A small protein that binds this site on a nucleoside deaminase from Micrococcaceae has to cover a helix and neighbouring strands that offer little hydrophobic surface. Small hydroxyl groups, amides and charges of both signs surround an exposed leucine and isoleucine, so the binder must cover the nonpolar atoms without leaving polar groups unpaired. All structures and binding outcomes described here came from computational prediction and were not measured.

Target sequence: MWQESDSTAFSLAKSQAQKSFDEGGIPIGSTLVDKRGEIIGTGHNQRVQLADPTAHGEVSCLRNAGLRGNYADCTIFTTLAPCAMCTGAILLFKISRVVVGEATTYTGDLERLREAGVEVVLVDDAECIELMQRFIAENPETWNEDIGEGV

Starting binder, 87 residues: QEYRERMARSAYNALLFIAEAYNRERGSRGRKPIEAVELLTDDDGRPVVAVYLADDISEDNLARIRRLLALMSDEYDPDGIRIELVV

Backbone model:
Amino acid sequence: MWQESDSTAFSLAKSQAQKSFDEGGIPIGSTLVDKRGEIIGTGHNQRVQLADPTAHGEVSCLRNAGLRGNYADCTIFTTLAPCAMCTGAILLFKISRVVVGEATTYTGDLERLREAGVEVVLVDDAECIELMQRFIAENPETWNEDIGEGV
Amino acid sequence: QEYRERMARSAYNALLFIAEAYNRERGSRGRKPIEAVELLTDDDGRPVVAVYLADDISEDNLARIRRLLALMSDEYDPDGIRIELVV
Repeated sequence: MWQESDSTAFSLAKSQAQKSFDEGGIPIGSTLVDKRGEIIGTGHNQRVQLADPTAHGEVSCLRNAGLRGNYADCTIFTTLAPCAMCTGAILLFKISRVVVGEATTYTGDLERLREAGVEVVLVDDAECIELMQRFIAENPETWNEDIGEGV
Repeated sequence: QEYRERMARSAYNALLFIAEAYNRERGSRGRKPIEAVELLTDDDGRPVVAVYLADDISEDNLARIRRLLALMSDEYDPDGIRIELVV
């Protein structure tokens, strides 16, 4: 369920998506919040910027948060539904809540998260959708490669 | 040069957007923790996004905003854009 305390973290994730877009990259941003409500990491997809197929928004966010002894009960905010790889990281680290900007341009792995007991909040944010639609329209090959659909 | 100017505008717009969200989340009647965000240029021509806080900001809000701006600085420093807190 959406909470007013989510506003800053989600806004930061959206700003990271826009930053990626402005750099010419895939516009997916993420923010990590610990169990006390502190923002501890943020990042965006860097597949294009770093030439790194694993640099999805969620993975970049976790990397930027740095080594921590425990990620349990964190919330991760992401502008697009997480793929199978990022879902695996969420489950591995016992992140218990995921706030998702949209699942329209990419369905992601939300049911796997729900089946594992992760709380999924789907915002269905029009700005997240519109930004992804613009990127996909202009860069369909880059997008298809990032989701394992390259030719 | 045009790339850095675009990214400076992007940082400024991001901080405006985030400041509004922060103030909704943490503000109260009559007082907002973040009073203003400005895009400036330092003496070396480097873009600076300056964030201005309320005079009577709580220690808790100050600490939270410092952490938030540190995260954003890490994202924008490589682009040559500085984010500064003005207390």

The starting design met the target with two helices and served as the first parent sequence. Each trial introduced mutations into the binder and was compared with the parent sequence, meaning the best design up to that point.

## Trial 1: positions 6 and 75

Asparagine in place of Arg6, with tyrosine in place of Glu75, was predicted to diminish binding sharply. Arg6 had only grazed target Asp22, and asparagine made no stable contact. In the second helix, tyrosine reached target Thr42, Gly43 and His44 but lacked the glutamate's hydrogen bond to target Asn64. Binder Phe17 also left target Ser11 and Lys14, suggesting that the bulky ring may have shifted the binder.

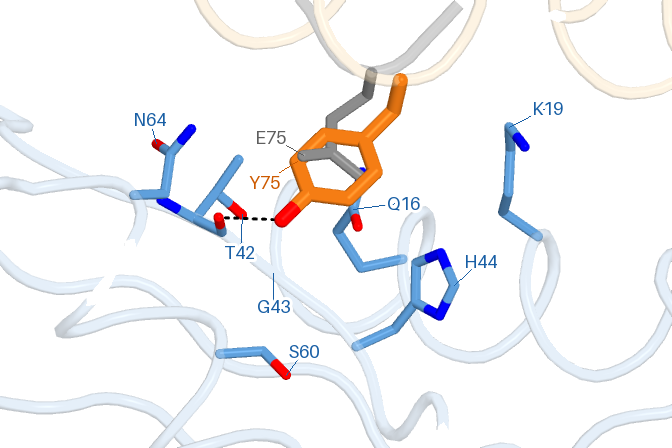
Tyrosine in place of Glu75 near target Gln16, Lys19, Thr42 and His44, with the old side chain gray, the new one orange and target residues blue. Throughout, dashed lines are the polar contacts of just the one model drawn; the text follows the consensus of the predictions, so the two can differ.

## Trial 2: positions 22, 68 and 75

Phenylalanine in place of Tyr22, isoleucine in place of Leu68 and serine in place of Glu75 left predicted binding essentially unchanged. Phenylalanine brushed target Thr8 as tyrosine had, and isoleucine settled against target Ile39. Serine kept the backbone hydrogen bond to target Lys19 and bonded to target Gln16, perhaps offsetting the lost glutamate. The parent sequence was retained.

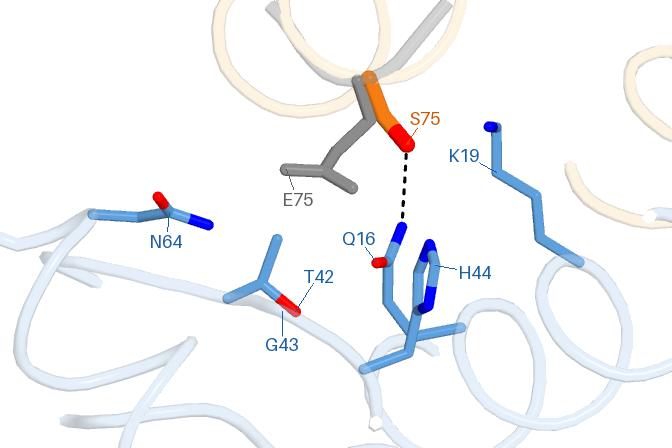
Serine in place of Glu75, with target Gln16, Lys19, His44 and Asn64.

## Trial 3: positions 22 and 25

Leucine in place of Tyr22 and aspartate in place of Glu25 were predicted to diminish binding greatly. The variant could not be placed reliably on the target. Glu25 had lain against target Ser5 and hydrogen-bonded to both the backbone and side chain of target Thr8. Aspartate, one carbon shorter, may have fallen short of these partners, although the leucine could also have contributed.

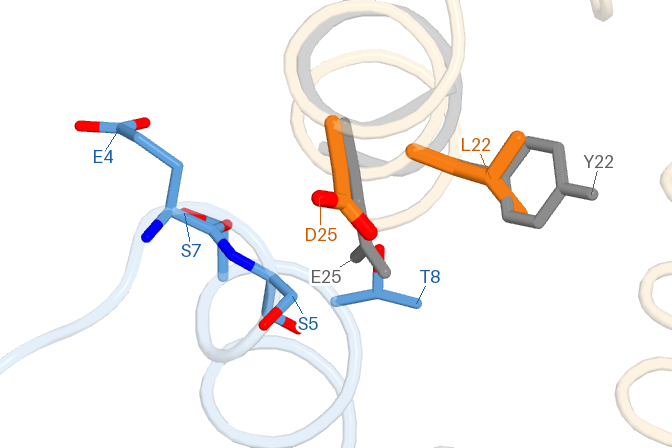
Aspartate in place of Glu25 and leucine in place of Tyr22, with target Glu4, Ser5, Ser7 and Thr8.

## Trial 4: positions 7, 67 and 79

A large predicted loss of binding followed valine in place of Met7, proline in place of Arg67 and serine in place of Asp79. None of the new residues held a lasting contact. Met7 had spanned target Lys19, Asp22 and Glu23, while Arg67 and Asp79 had formed salt bridges with target Glu38 and Lys19, respectively. A new bridge from binder Glu75 to target Lys19 apparently could not compensate.

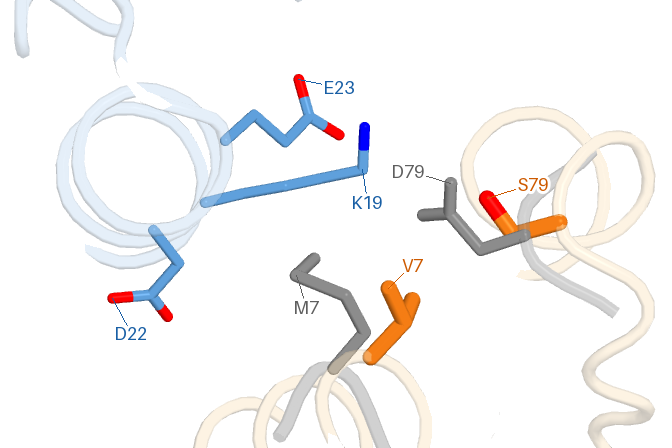
Valine in place of Met7 and serine in place of Asp79, with target Lys19, Asp22 and Glu23.

## Trial 5: positions 21 and 75

With proline in place of Ala21 and tyrosine in place of Glu75, binding was predicted to diminish markedly. Proline touched target Thr8 as well as Ser7, but it lacks the amide hydrogen that a helix normally uses. Tyrosine hydrogen-bonded to target Gln16 and gave up the backbone bond to target Lys19. Binder Met7 and Ser10 both lost target Asp22, suggesting a disturbed fit along the first helix.

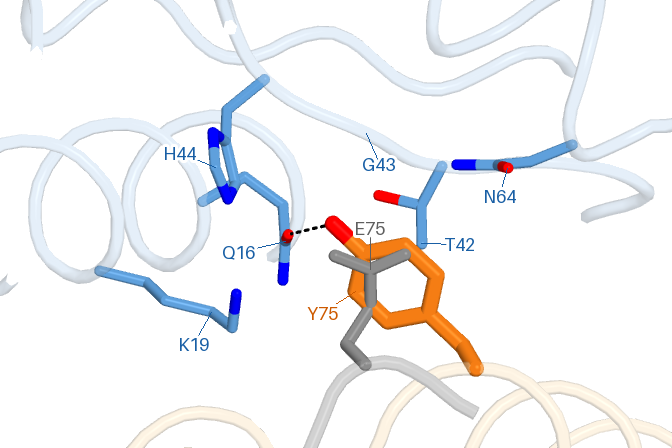
Tyrosine in place of Glu75, with target Gln16, Lys19, Thr42 and Asn64.

## Trial 6: positions 10 and 14

Threonine in place of Ser10, together with serine in place of Ala14, was predicted to boost binding. Threonine preserved the hydrogen bond to target Asp22, and serine, like alanine, only skimmed target Ser15. Binder Glu75 lost its bond to target Asn64. These contacts did not explain the gain, and neither mutation could be credited alone. Both were carried into the new parent sequence.

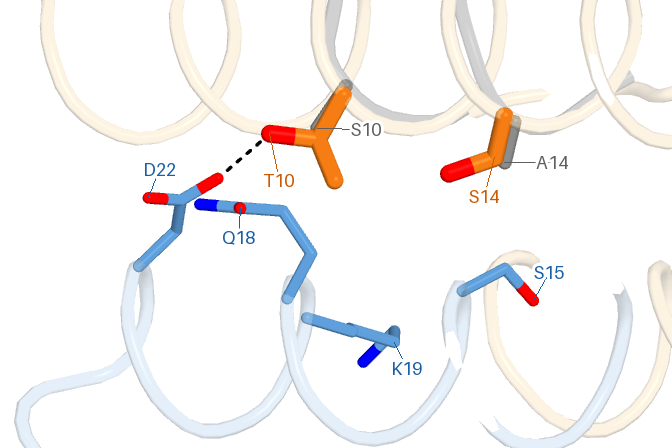
Threonine in place of Ser10 and serine in place of Ala14, with target Ser15, Gln18, Lys19 and Asp22.

## Trial 7: positions 17 and 79

Tyrosine in place of Phe17 and glutamate in place of Asp79 had no appreciable effect on predicted binding. The ring still rested on target Ser11 and Lys14. The longer acid still paired with target Lys19 and remained near the like charge of target Glu23. Both mutations conserved the existing chemistry, and neither was kept.

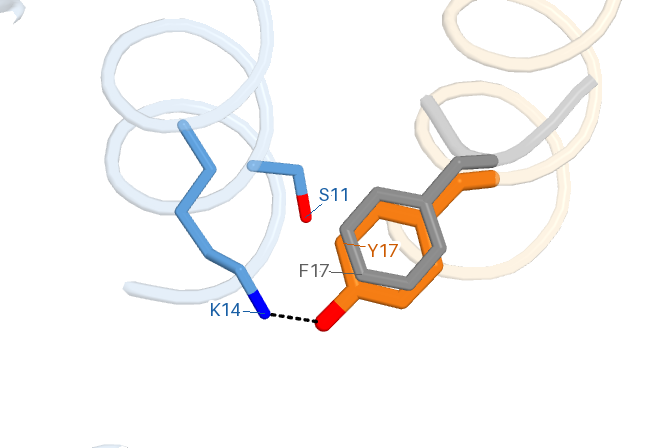
Tyrosine in place of Phe17, with target Ser11 and Lys14.

## Trial 8: positions 25 and 75

Isoleucine in place of Glu25 and alanine in place of Glu75 were predicted to diminish binding substantially. Isoleucine lay against target Glu4, Ser5 and Ser7 but could not reproduce the hydrogen bonds to target Thr8. Alanine retained target Lys19 while losing Gln16 and the glutamate's hydrogen bond to His44. Stripping polar groups from two polar patches probably accounted for the loss.

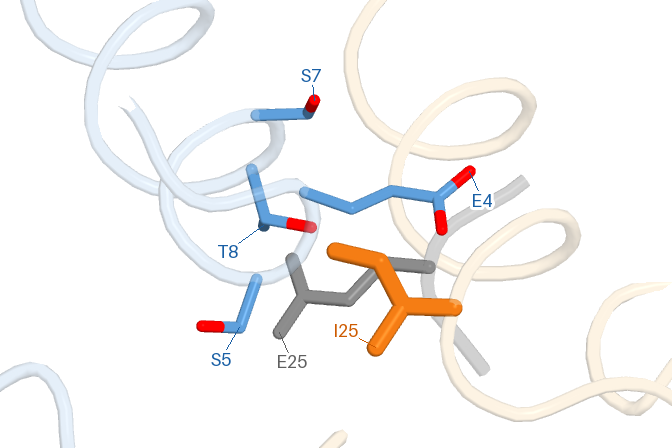
Isoleucine in place of Glu25, with target Glu4, Ser5, Ser7 and Thr8.

## Trial 9: positions 6, 18 and 22

Predicted binding fell steeply with proline in place of Arg6, leucine in place of Ile18 and threonine in place of Tyr22. In the parent sequence, Arg6 now hydrogen-bonded to the backbone of target Asp22, a contact that proline lost. Leucine still covered target Ser11 and Leu12, and threonine bonded to target Thr8. However, binder Phe17 disengaged and binder Arg64 lost its salt bridge to target Glu38, suggesting effects well beyond the mutated sites.

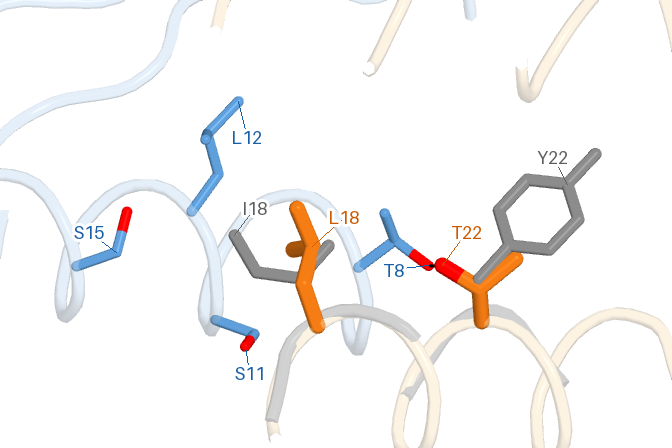
Leucine in place of Ile18 and threonine in place of Tyr22, with target Thr8, Ser11, Leu12 and Ser15.

## Trial 10: positions 3 and 17

Asparagine in place of Tyr3 and tyrosine in place of Phe17 were predicted to leave binding about the same. Tyr3 had made only glancing contact with target Asp22 and Glu23, so little was given up. Tyr17 added a hydrogen bond to target Lys14, perhaps of little value where water competes for both partners. The parent sequence stood.

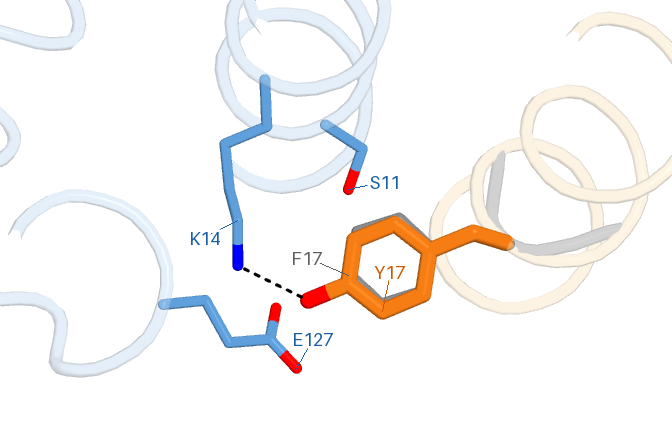
Tyrosine in place of Phe17, with target Ser11, Lys14 and Glu127.

## Trial 11: positions 6, 14 and 22

Leucine in place of Arg6, asparagine in place of Ser14 and arginine in place of Tyr22 were predicted to diminish binding severely. No dependable binding arrangement emerged, so the new contacts could not be assessed. The original residues had faced target Asp22, Ser15 and Thr8, respectively, and the responsible mutation could not be identified.

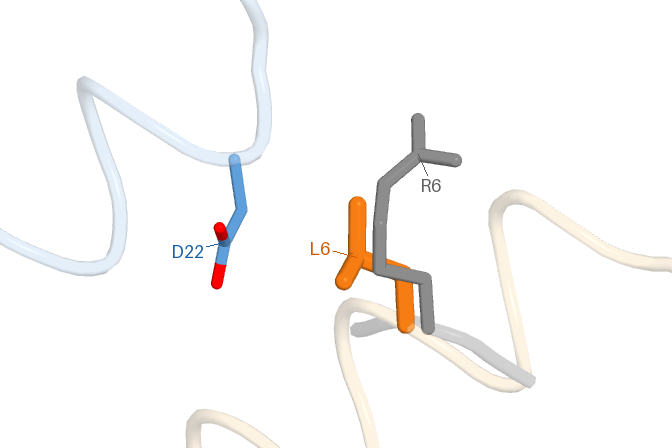
Leucine in place of Arg6 beside target Asp22, with the variant laid onto the pose of the parent sequence.

## Trial 12: positions 6 and 26

Little changed in predicted binding with glutamine in place of Arg6 and glutamate in place of Arg26. Glutamine only grazed target Asp22, position 26 stayed out of steady contact, and binder Glu25 gained a hydrogen bond to the backbone of target Ser7. The arginine's bond to target Asp22 therefore appeared dispensable. Neither mutation was adopted.

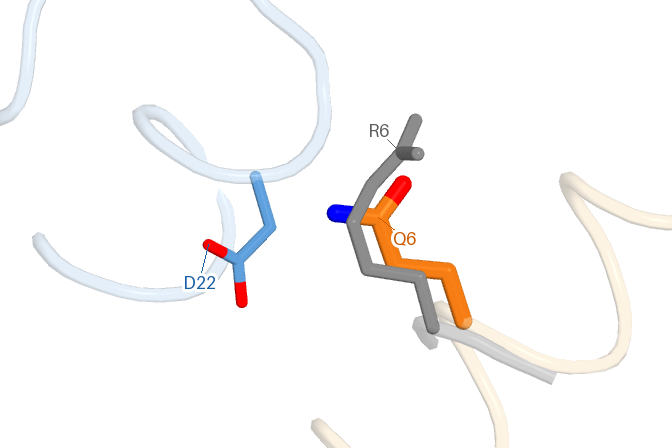
Glutamine in place of Arg6, with target Asp22.

## Trial 13: positions 6, 7 and 25

Valine in place of Arg6, tyrosine in place of Met7 and leucine in place of Glu25 were predicted to diminish binding considerably. Valine stayed against target Asp22, but the rigid tyrosine missed target Lys19, which the flexible methionine had reached. Leucine touched target Glu4 and Ser5 without bonding to Thr8. As in trials 3 and 8, losing Glu25 was a plausible, though not isolated, cause.

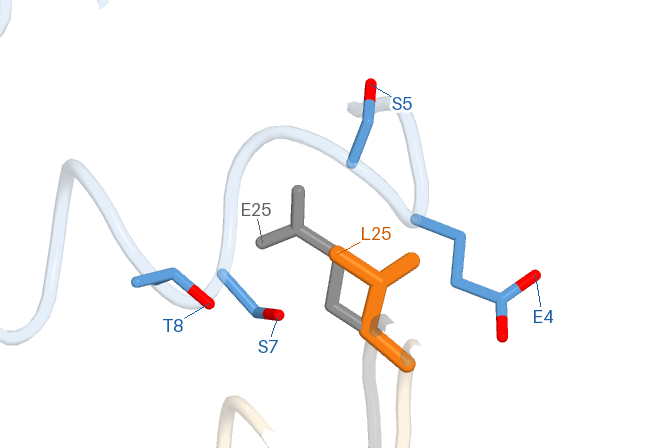
Leucine in place of Glu25, with target Glu4, Ser5, Ser7 and Thr8.

## Trial 14: positions 18 and 75

Proline in place of Ile18, combined with serine in place of Glu75, produced a large drop in predicted binding. Proline still met target Ser11 and Leu12, but neighbouring binder Phe17 lost its contacts. Serine bonded to target Gln16 and Lys19 as in trial 2, where it had been tolerated. Distortion of the first helix by proline at this position was thus the likelier explanation.

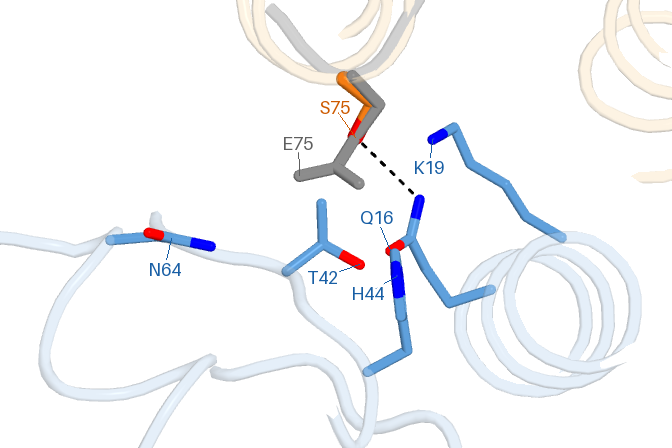
Serine in place of Glu75, with target Gln16, Lys19, Thr42 and His44.

## Trial 15: positions 6, 17 and 68

Leucine in place of Arg6, proline in place of Phe17 and isoleucine in place of Leu68 were predicted to boost binding. Leu6 rested on target Asp22, and Ile68 covered both target Leu12 and Ile39, where leucine had engaged only Leu12. Pro17 scarcely reached target Ser11, yet binder Ile18 and Tyr22 gained backbone hydrogen bonds to target Ser11 and Thr8. Binder Glu75 also formed a salt bridge with target Lys19, although binder Leu71 left target Ile39.

Removing the ring may have let the first helix settle closer. Leu6 and Ile68 had each appeared earlier without a gain, but no variant tested Pro17 alone. All three entered the parent sequence.

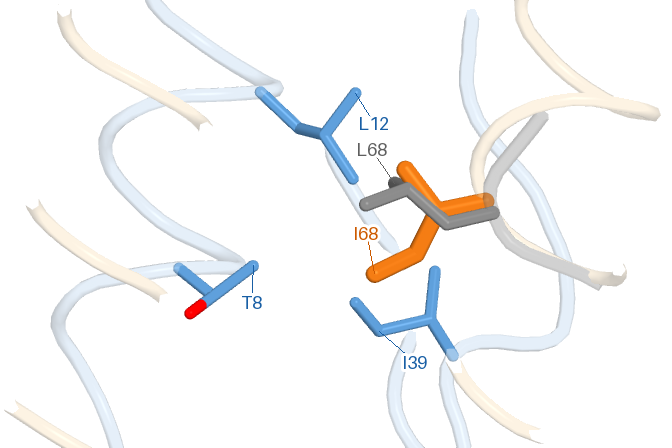
Isoleucine in place of Leu68, with target Thr8, Leu12 and Ile39.

## Trial 16: positions 14, 24 and 68

Leucine in place of Ser14, glutamate in place of Arg24 and leucine in place of Ile68 were predicted to diminish binding strongly. Leu14 lay against target Gln18 and Lys19 instead of Ser15, and binder Leu6 and Met7 lost target Asp22, possibly through crowding. Reversing the charge at position 24 removed a salt bridge with target Glu4. Leu68 exchanged the hydrophobic target Leu12 and Ile39 for Thr8.

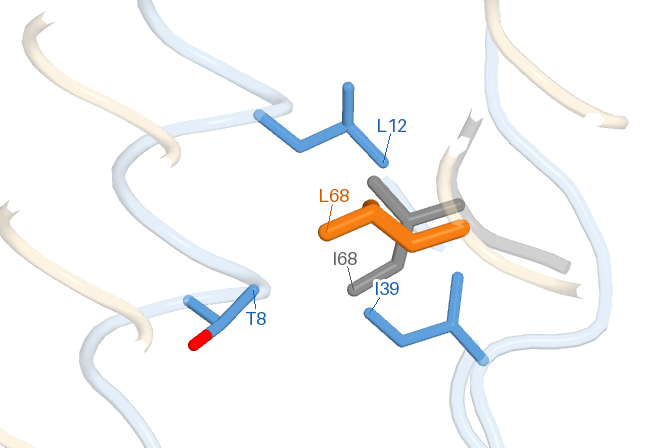
Leucine in place of Ile68, with target Thr8, Leu12 and Ile39.

## Trial 17: positions 14, 22 and 68

Binding was predicted to diminish sharply with asparagine in place of Ser14, leucine in place of Tyr22 and tyrosine in place of Ile68. Asparagine bonded to the backbone of target Ser15, but binder Met7 and Thr10 lost target Lys19, again suggesting crowding. Leu22 touched target Thr8 without the earlier backbone hydrogen bond, and Tyr68 kept target Ile39 but lost Leu12.

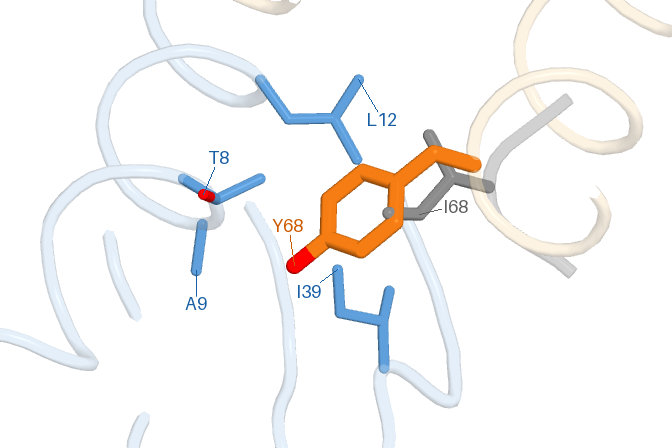
Tyrosine in place of Ile68, with target Thr8, Ala9, Leu12 and Ile39.

## Trial 18: positions 14, 22 and 75

Glycine in place of Ser14, phenylalanine in place of Tyr22 and serine in place of Glu75 left predicted binding roughly level. Glycine stayed in light contact with target Ser15, and phenylalanine kept the backbone bond to target Thr8, so neither original hydroxyl seemed essential. Ser75 lost the target Lys19 salt bridge and His44 hydrogen bond but bonded to Gln16. The parent sequence was kept.

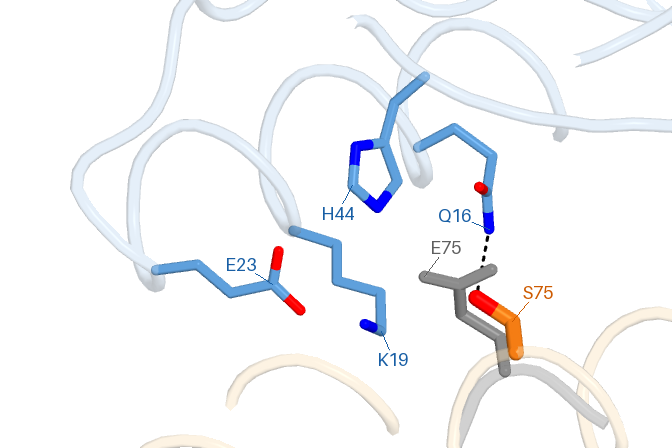
Serine in place of Glu75, with target Gln16, Lys19, Glu23 and His44.

## What the predictions favor

The best design came from trial 15 and differed from the start at Leu6, Thr10, Ser14, Pro17 and Ile68. It was predicted to bind better than the starting design, and its interface was modelled with confidence.

Final binder: QEYRELMARTAYNSLLPIAEAYNRERGSRGRKPIEAVELLTDDDGRPVVAVYLADDISEDNLARIRRILALMSDEYDPDGIRIELVV

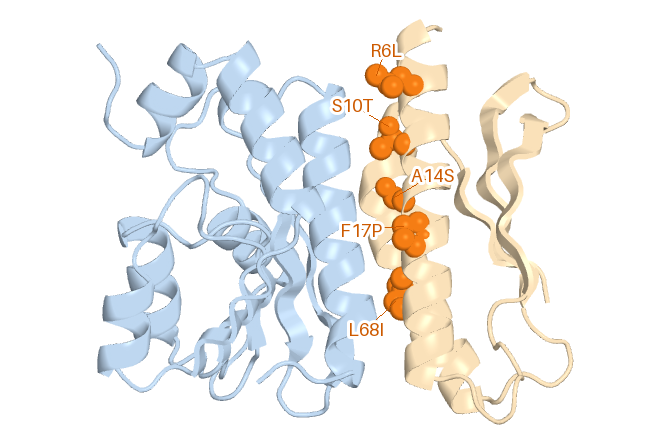
The whole final complex, with the target pale blue, the binder pale orange and the side chains that differ from the start as orange spheres.

Because mutations always came in groups, preferences at single positions remain inferences. On the binder's first helix, the predictions favored flexible Met7 across target Lys19, Asp22 and Glu23, a hydroxyl at position 10 for target Asp22, and a small residue at 14 opposite target Ser15. Further along, they favored Ile18 over target Ser11 and Leu12, an aromatic residue at 22, Arg24 beside target Glu4, and Glu25 bonded to target Thr8. Position 6 accepted varied chemistry, and position 17 did not need a ring.

On the second helix, the favored arrangement placed Ile68 and Met72 over target Leu12, with Ile68 also reaching Ile39. Binder Arg64 and Arg67 paired with target Glu38. Around target Lys19, the predictions favored glutamate or serine at 75, Tyr76, and an acid at 79.

The predictions argued against replacing binder Met7 or Glu25, enlarging residue 14, removing the ring at 22, placing tyrosine at 68 or 75, and losing the salt bridges to target Glu4 or Glu38. Proline accompanied large predicted losses at 6, 18, 21 and 67, and a gain only at 17.